The target was a CRM domain-containing protein from Nitrosomonadaceae.

Target sequence: MLEITLAHRLSLRSLAHTINPTVIVSKKGLSENIIKELDQRLRNHELIKIRVLIDDRGTREVLFTEICESLMAAPIQHVGKILIIYRPKPEETKNLAKNKFFKKRELRRTKRSFQS

Starting binder sequence: SEQEEIDRRIAEEIVGKLMSYGLAGNLDEARKFNEEFEKMELSASILQFAIEGSEDAQFFIFDHLKDEELKKEILDIFDDFDNIADRKLAALQ

Predicted complex (target, then binder):
């Protein structure tokens, strides 16, 4: 799993309280499809909230660890049925996303549909 | 909608009462309230709002309550509340 400083973790906790759950994990637990979905969400958003429909807190803690180890993500917080995880985008991936955004914006500017 | 706001207010009153017992240290009354909650017949809409309110309450408790033993006991009571709410919601579907 990813290691981060306490100060960084606390700031991410503050930020996380305002986001909506992006993935729901059912009583069936983890699957390859769920891991792939979480990975994809982390590629798009560095901080995500997971709602887990498993009643047992001990089982939810084990799941939390498994998710973070599988995805190389930092565990931010486990409160109730919510797990919060963080994984920074690689610098190269951030650059590609930034380039895509600016390229799209330039194209729309030359086509009237994007003019401000 | 108007009905959505009514349901939200009902859920806020339910969660608020549990929170009031917890913050006052009236833990036996909080546990007794969960038993009462389990018997209530509530709509799916109210239950969903109650789950959301419970999550907000738990984040507040985790961040602001300094007494670690009380915090742990209150969070356990809210975990129980969530499990009851999830079971009730599942039974309606």
């Amino acid at each position: 799993m990813l290691e981060i400083t306490l100060a960084h973790r606390l700031s991410l906790r503050s930020l996380a309280h305002t986001i909506n759950p992006t993935v729901i994990v059912s009583k069936k637990g983890l699957s390859e499809n769920i891991i792939k979905e979480l990975d994809q969400r982390l590629r798009n958003h560095e901080l995500i909230k997971i709602r887990v429909l498993i009643d047992d807190r001990g089982t939810r803690e084990v799941l939390f660890t498994e998710i973070c180890e599988s995805l190389m993500a930092a565990p931010i917080q486990h409160v109730g049925k919510i797990l919060i995880i963080y994984r920074p985008k690689p610098e190269e991936t951030k650059n590609l996303a930034k380039n895509k955004f600016f390229k799209k914006r330039e194209l729309r500017r030359t086509k009237r549909s994007f003019q401000s | 909608s108007e009905q959505e706001e009514i349901d939200r207010r009902i859920a806020e009153e339910i969660v608020g009462k549990l929170m009031s017992y917890g913050l006052a240290g009236n833990l036996d009354e909080a546990r007794k309230f969960n038993e009462e909650f389990e018997k209530m017949e509530l709509s799916a809409s109210i239950l969903q709002f109650a789950i959301e309110g419970s999550e907000d309450a738990q984040f507040f408790i985790f961040d602001h309550l300094k007494d670690e033993e009380l915090k742990k006991e209150i969070l356990d009571i809210f975990d129980d509340f969530d499990n009851i709410a999830d079971r009730k919601l599942a039974a309606l579907q």

All structures and binding effects described here were computed, and none was measured.

## Variant 1: position 59

The short version for F to H at position 59: worse predicted binding. In the starting design, F59 on binder helix 3 lay against target H17 and the strand residues Q77, V79 and I84. The histidine variant could not be placed reliably on the target, perhaps because a smaller, more polar ring suited this partly hydrophobic patch poorly.

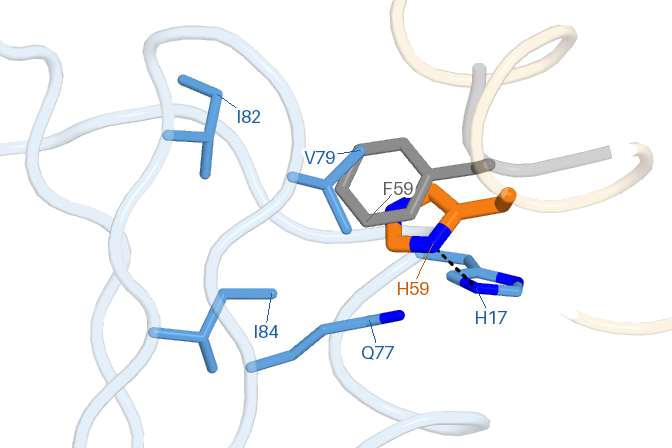
F to H at binder position 59, with the old side chain gray, the new one orange, and target H17, Q77, V79, I82 and I84 blue. These views use one predicted model apiece and draw its polar contacts as dashes; only those that persist from model to model count as bonds in the text.

## Variant 2: position 55

With E to M at position 55, predicted affinity rose. On binder helix 3, E55 had formed a salt bridge with target R51 and rested against target I82. Methionine gave up the bridge, kept I82 and reached target P21, while binder F59 lost touch with target H17. The added nonpolar contact apparently outweighed the lost charge pair. This variant became the incumbent, the design to beat.

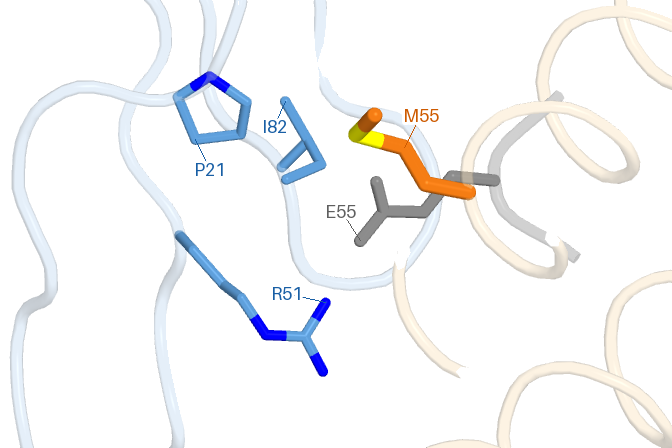
E to M at binder position 55, with target P21, R51 and I82.

## Variant 3: position 87

The binder with R to V at position 87 was expected to bind far less avidly than the incumbent. R87, on binder helix 4, had only grazed target D55, yet the valine variant had no dependable docking arrangement. So light a contact hardly explained the loss, although arginine's attraction to the aspartate, or valine's low helix propensity, may have mattered.

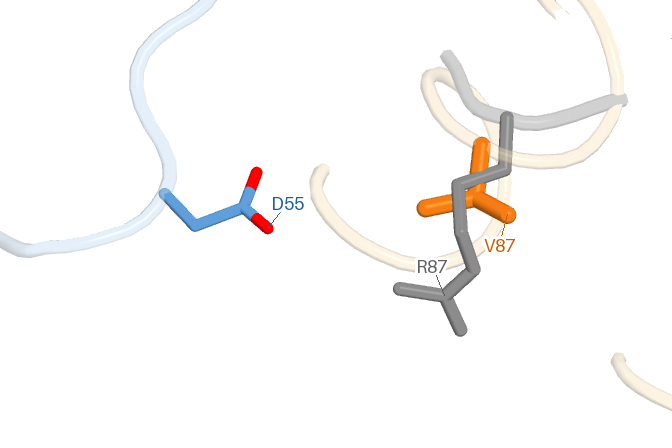
R to V at binder position 87, with target D55.

## Variant 4: position 63

Relative to the incumbent, the variant with D to L at position 63 was predicted to bind far worse. D63, on binder helix 3, had made a salt bridge with R13 on a target helix. Leucine had no charge to offer the arginine, and the variant's placement became uncertain, suggesting that this pair helped anchor the binder.

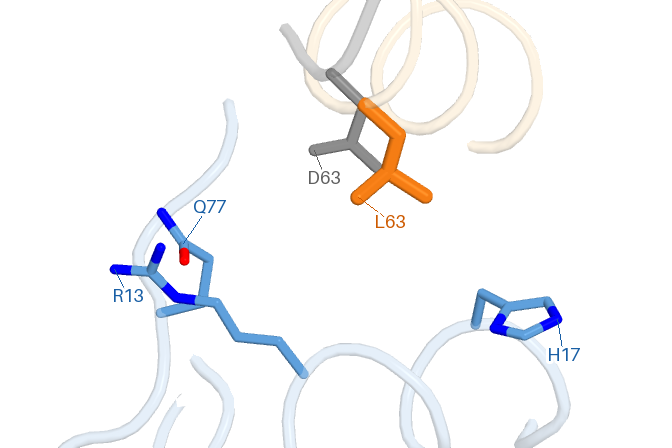
D to L at binder position 63, with target R13, H17 and Q77.

## Variant 5: position 83

The short version for N to A at position 83: much worse predicted binding. N83, on binder helix 4, had sat against target D55 and hydrogen-bonded to target K81, both in loops. No trustworthy complex emerged with alanine. Its methyl group favors helices but cannot hydrogen-bond, so losing the amide was a plausible cause.

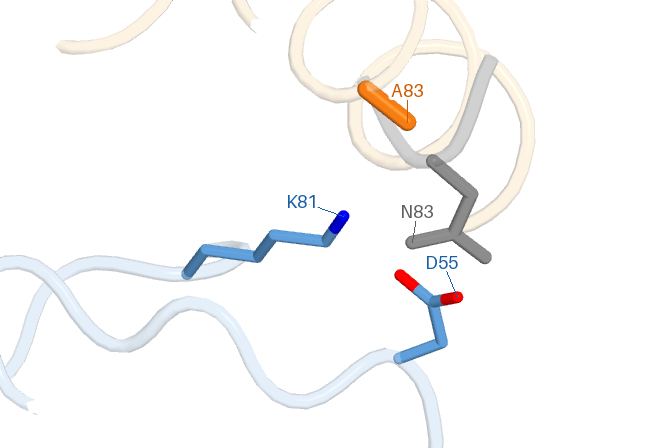
N to A at binder position 83, with target D55 and K81.

## Variant 6: position 62

With F to L at position 62, predicted affinity fell. Leucine touched target V79 from binder helix 3, as phenylalanine had. Nearby, binder F59 traded target Q77 and I82 for H17 and K49. The larger ring at 62 may have helped seat its neighbor on the target's strands.

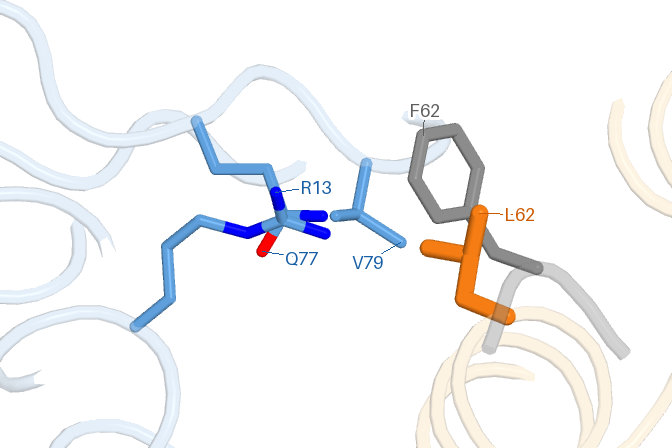
F to L at binder position 62, with target R13, Q77 and V79.

## Variant 7: position 59

The binder with F to Y at position 59 was expected to bind far less avidly than the incumbent. There, F59 had nestled against target Q77, V79, I82 and I84. Tyrosine added only a hydroxyl, but left the binding arrangement unresolved. As with histidine, a polar group seemed unwelcome on this patch, and the extra length may also have caused crowding.

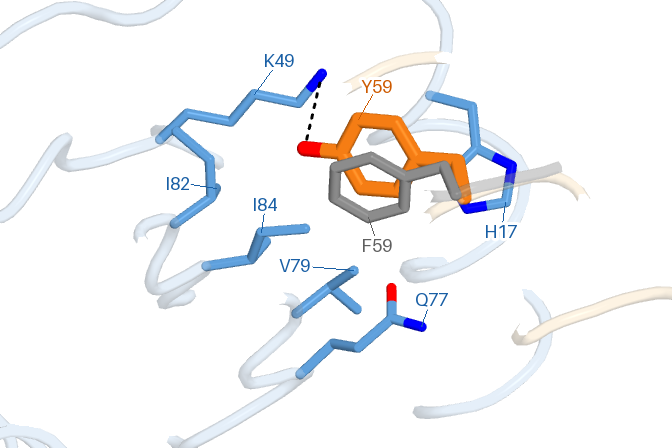
F to Y at binder position 59, with target H17, K49, Q77, V79, I82 and I84.

## Variant 8: position 82

Relative to the incumbent, the variant with D to K at position 82 was predicted to bind far worse. D82, on binder helix 4, had lain against target K81. The lysine variant found no convincing position on the target. Putting a positive charge beside K81 plausibly turned attraction into repulsion.

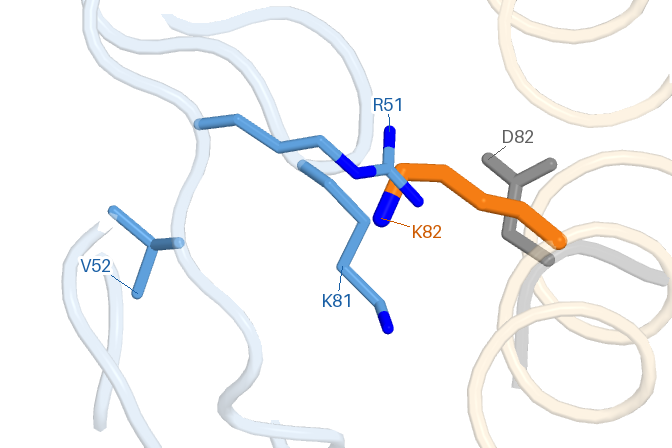
D to K at binder position 82, with the variant laid onto the earlier design's pose and target R51, V52 and K81 drawn.

## Variant 9: position 63

The short version for D to K at position 63: much worse predicted binding. The substitution replaced the salt-bridge partner of target R13 with a like charge, and the complex could not be modelled with confidence. Since neutral leucine had also fared very badly, the missing carboxylate was a simpler explanation than repulsion alone.

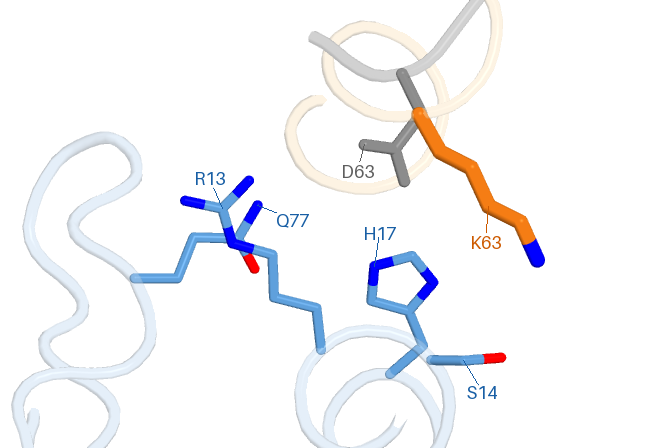
D to K at binder position 63, with target R13, S14, H17 and Q77.

## Variant 10: position 59

With F to I at position 59, predicted affinity dropped. Isoleucine touched target H17 but kept none of phenylalanine's contacts with target Q77, V79, I82 and I84. Alongside histidine and tyrosine, this suggested that the patch needed both the breadth of a ring and a wholly nonpolar side chain.

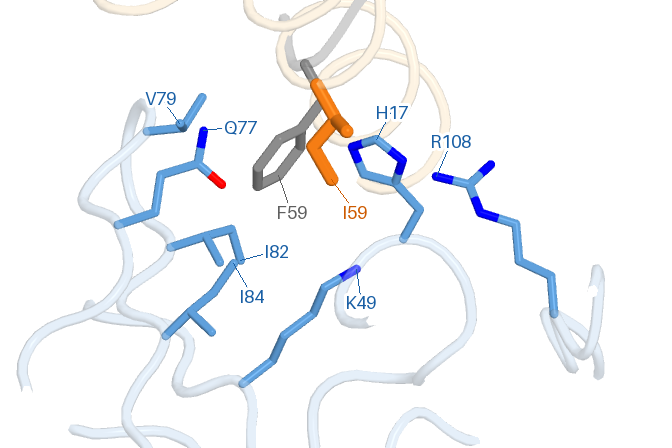
F to I at binder position 59, with target H17, K49, Q77, V79, I82, I84 and R108.

## Variant 11: position 62

The binder with F to I at position 62 was expected to bind less avidly than the incumbent. The contact with target V79 survived, but binder F59 again left target Q77 and I82 for H17 and K49. Leucine had produced the same shift, which pointed to the missing ring more than to the branching of its replacement.

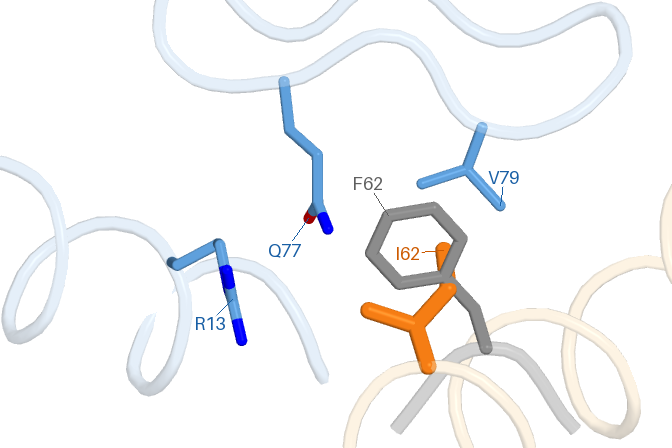
F to I at binder position 62, with target R13, Q77 and V79.

## Variant 12: position 55

Relative to the incumbent, the variant with M to V at position 55 was predicted to bind worse. Methionine had spanned target P21 and I82, whereas the shorter valine met only I82. Nonpolar character seemed insufficient without the reach to P21.

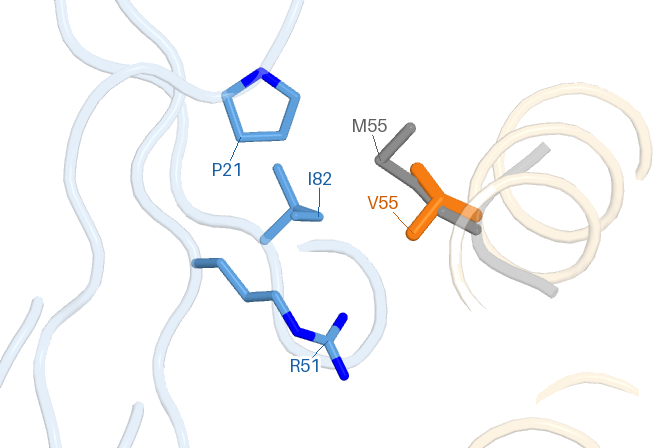
M to V at binder position 55, with target P21, R51 and I82.

## Variant 13: position 52

The short version for E to K at position 52: much better predicted binding. E52, on binder helix 3, had made no consistent contact with the target. Lysine just brushed N20 in a target loop, and binder F59 lost its contact with target Q77. These small changes did not explain so large a gain, though reversing a charge could have altered the electrostatics within the strongly acidic binder. This variant, which retained M55, became the incumbent.

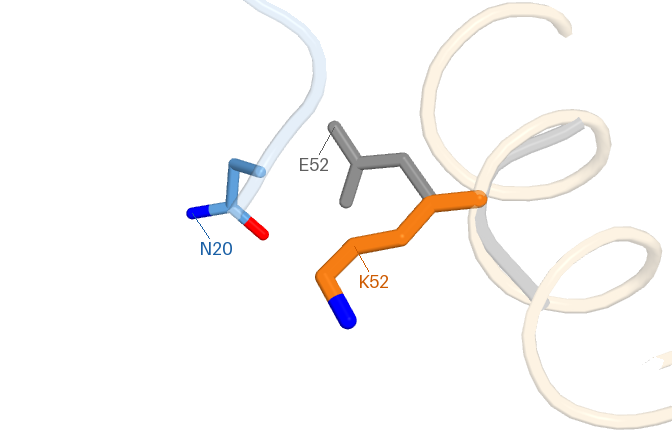
E to K at binder position 52, with target N20.

## Variant 14: position 55

With M to D at position 55, predicted affinity declined. Aspartate formed a salt bridge with target R51 and kept I82, but lost P21. Elsewhere, binder F59 gained target H17, binder D79 paired with target R57, and binder I51 parted from target R51. The new charge pairs did not appear to compensate. Glutamate, valine and aspartate had all missed P21, and all trailed methionine.

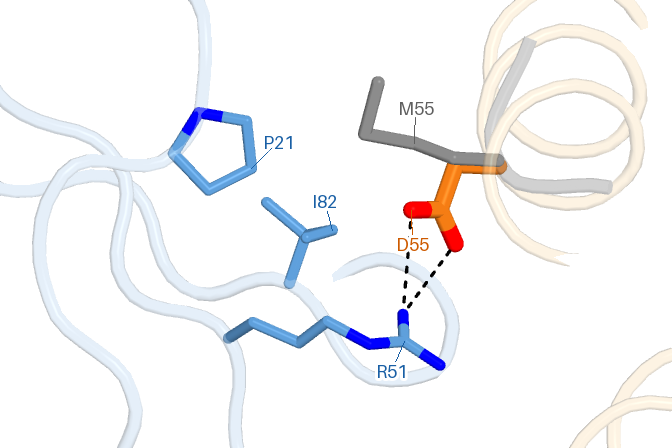
M to D at binder position 55, with target P21, R51 and I82.

## Variant 15: position 58

The binder with Q to N at position 58 was expected to bind far less avidly than the incumbent. Q58, on binder helix 3, had only skimmed target V79 and G80. Asparagine settled against V79 and no longer touched G80. The contacts left the size of the loss unexplained, although asparagine's shorter reach and lower helix propensity were possible contributors.

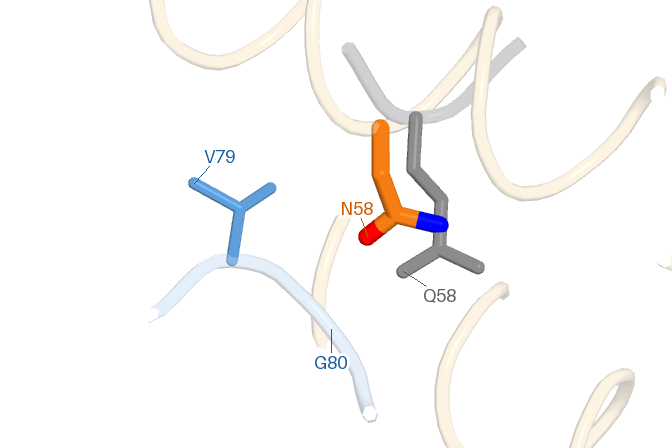
Q to N at binder position 58, with target V79 and G80.

## Variant 16: position 61

Relative to the incumbent, the variant with I to V at position 61 was predicted to bind about the same. Neither side chain made lasting contact with the target from this spot on binder helix 3, which may be why trimming a carbon was tolerated. Binder F59 regained target Q77 without evident benefit, and the incumbent kept I61.

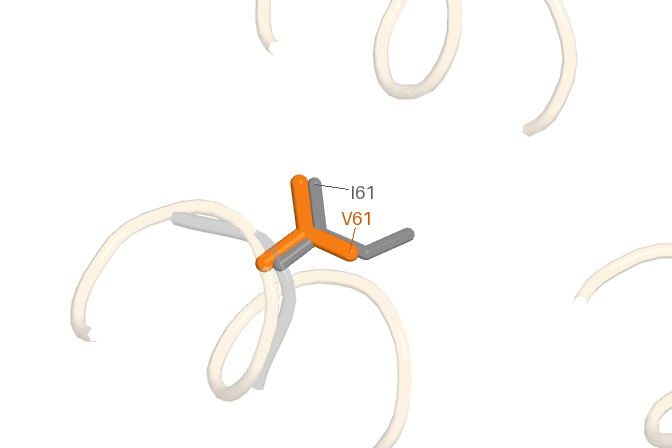
I to V at binder position 61, with no target residue close enough to be drawn.

## Variant 17: position 51

The short version for I to W at position 51: much worse predicted binding. I51, on binder helix 3, had leaned on target R51. Tryptophan kept that contact and added target K81 and I82, so the penalty did not come from a lack of contact here. The bulky ring may have crowded target residues that other binder side chains relied on.

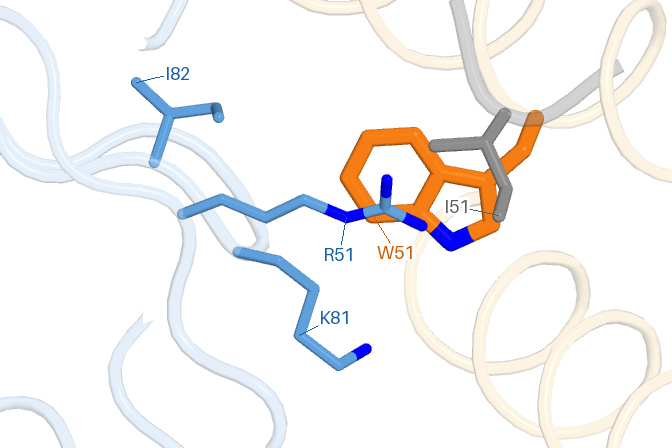
I to W at binder position 51, with target R51, K81 and I82.

## Variant 18: position 82

With D to S at position 82, predicted affinity fell sharply. Serine made only glancing contact with target K81, where aspartate had rested against it. Binder N83 gained a hydrogen bond to the backbone of target D55, while binder M55 lost target P21. Both serine and lysine had removed the negative charge beside K81, which suggested that it mattered even without a defined salt bridge.

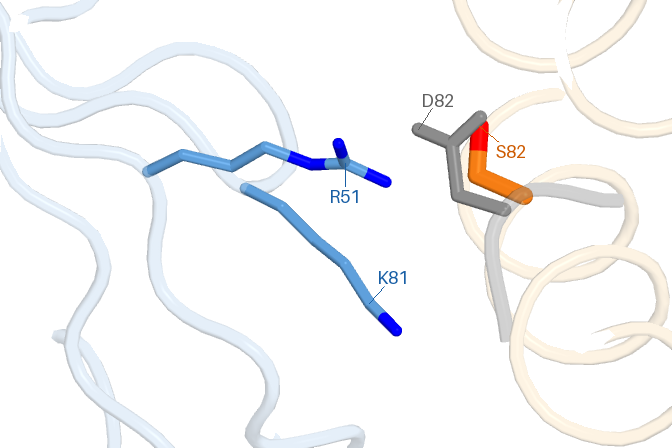
D to S at binder position 82, with target R51 and K81.

## The best design

The best design overall was variant 13, carrying E to M at position 55 and E to K at position 52. It was predicted to bind far better than the starting design, with a confidently modelled interface.

Final binder sequence: SEQEEIDRRIAEEIVGKLMSYGLAGNLDEARKFNEEFEKMELSASILQFAIKGSMDAQFFIFDHLKDEELKKEILDIFDDFDNIADRKLAALQ

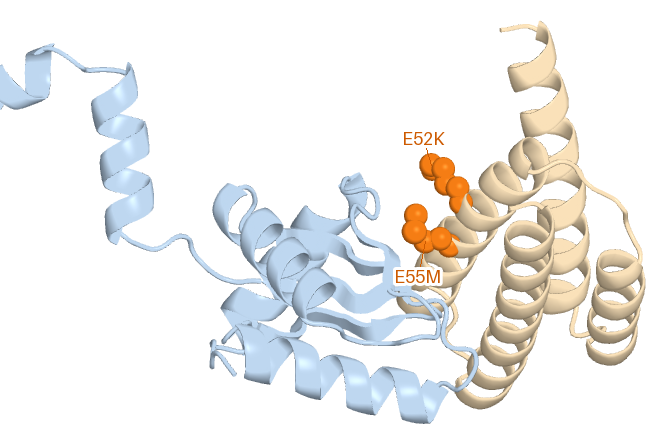
The whole final complex, with the target pale blue, the binder pale orange, and the side chains that differ from the start as orange spheres.

## What the predictions favored

On binder helix 3, the predictions favored a nonpolar center: phenylalanine at 59 over target V79, I82 and I84, phenylalanine at 62 against V79, and a long, flexible methionine at 55 spanning P21 and I82. They also preferred isoleucine to tryptophan at 51, glutamine to asparagine at 58, and lysine to glutamate at 52, for reasons the contacts left unclear.

Around this center, they favored charged and polar partners. Binder D63 paired with target R13, binder D82 lay beside target K81, and binder N83 hydrogen-bonded to that same lysine. Binder R87 formed a salt bridge with target D55 in the final model. Binder D79 bridged to target R60, and binder D86 to target R51 and K81, though neither position was varied.

The changes to avoid, by these predictions, were polar rings at 59, aliphatic replacements at 59 or 62, short or acidic side chains at 55, added bulk at 51, and loss of the acids at 63 and 82, the amide at 83 or the arginine at 87.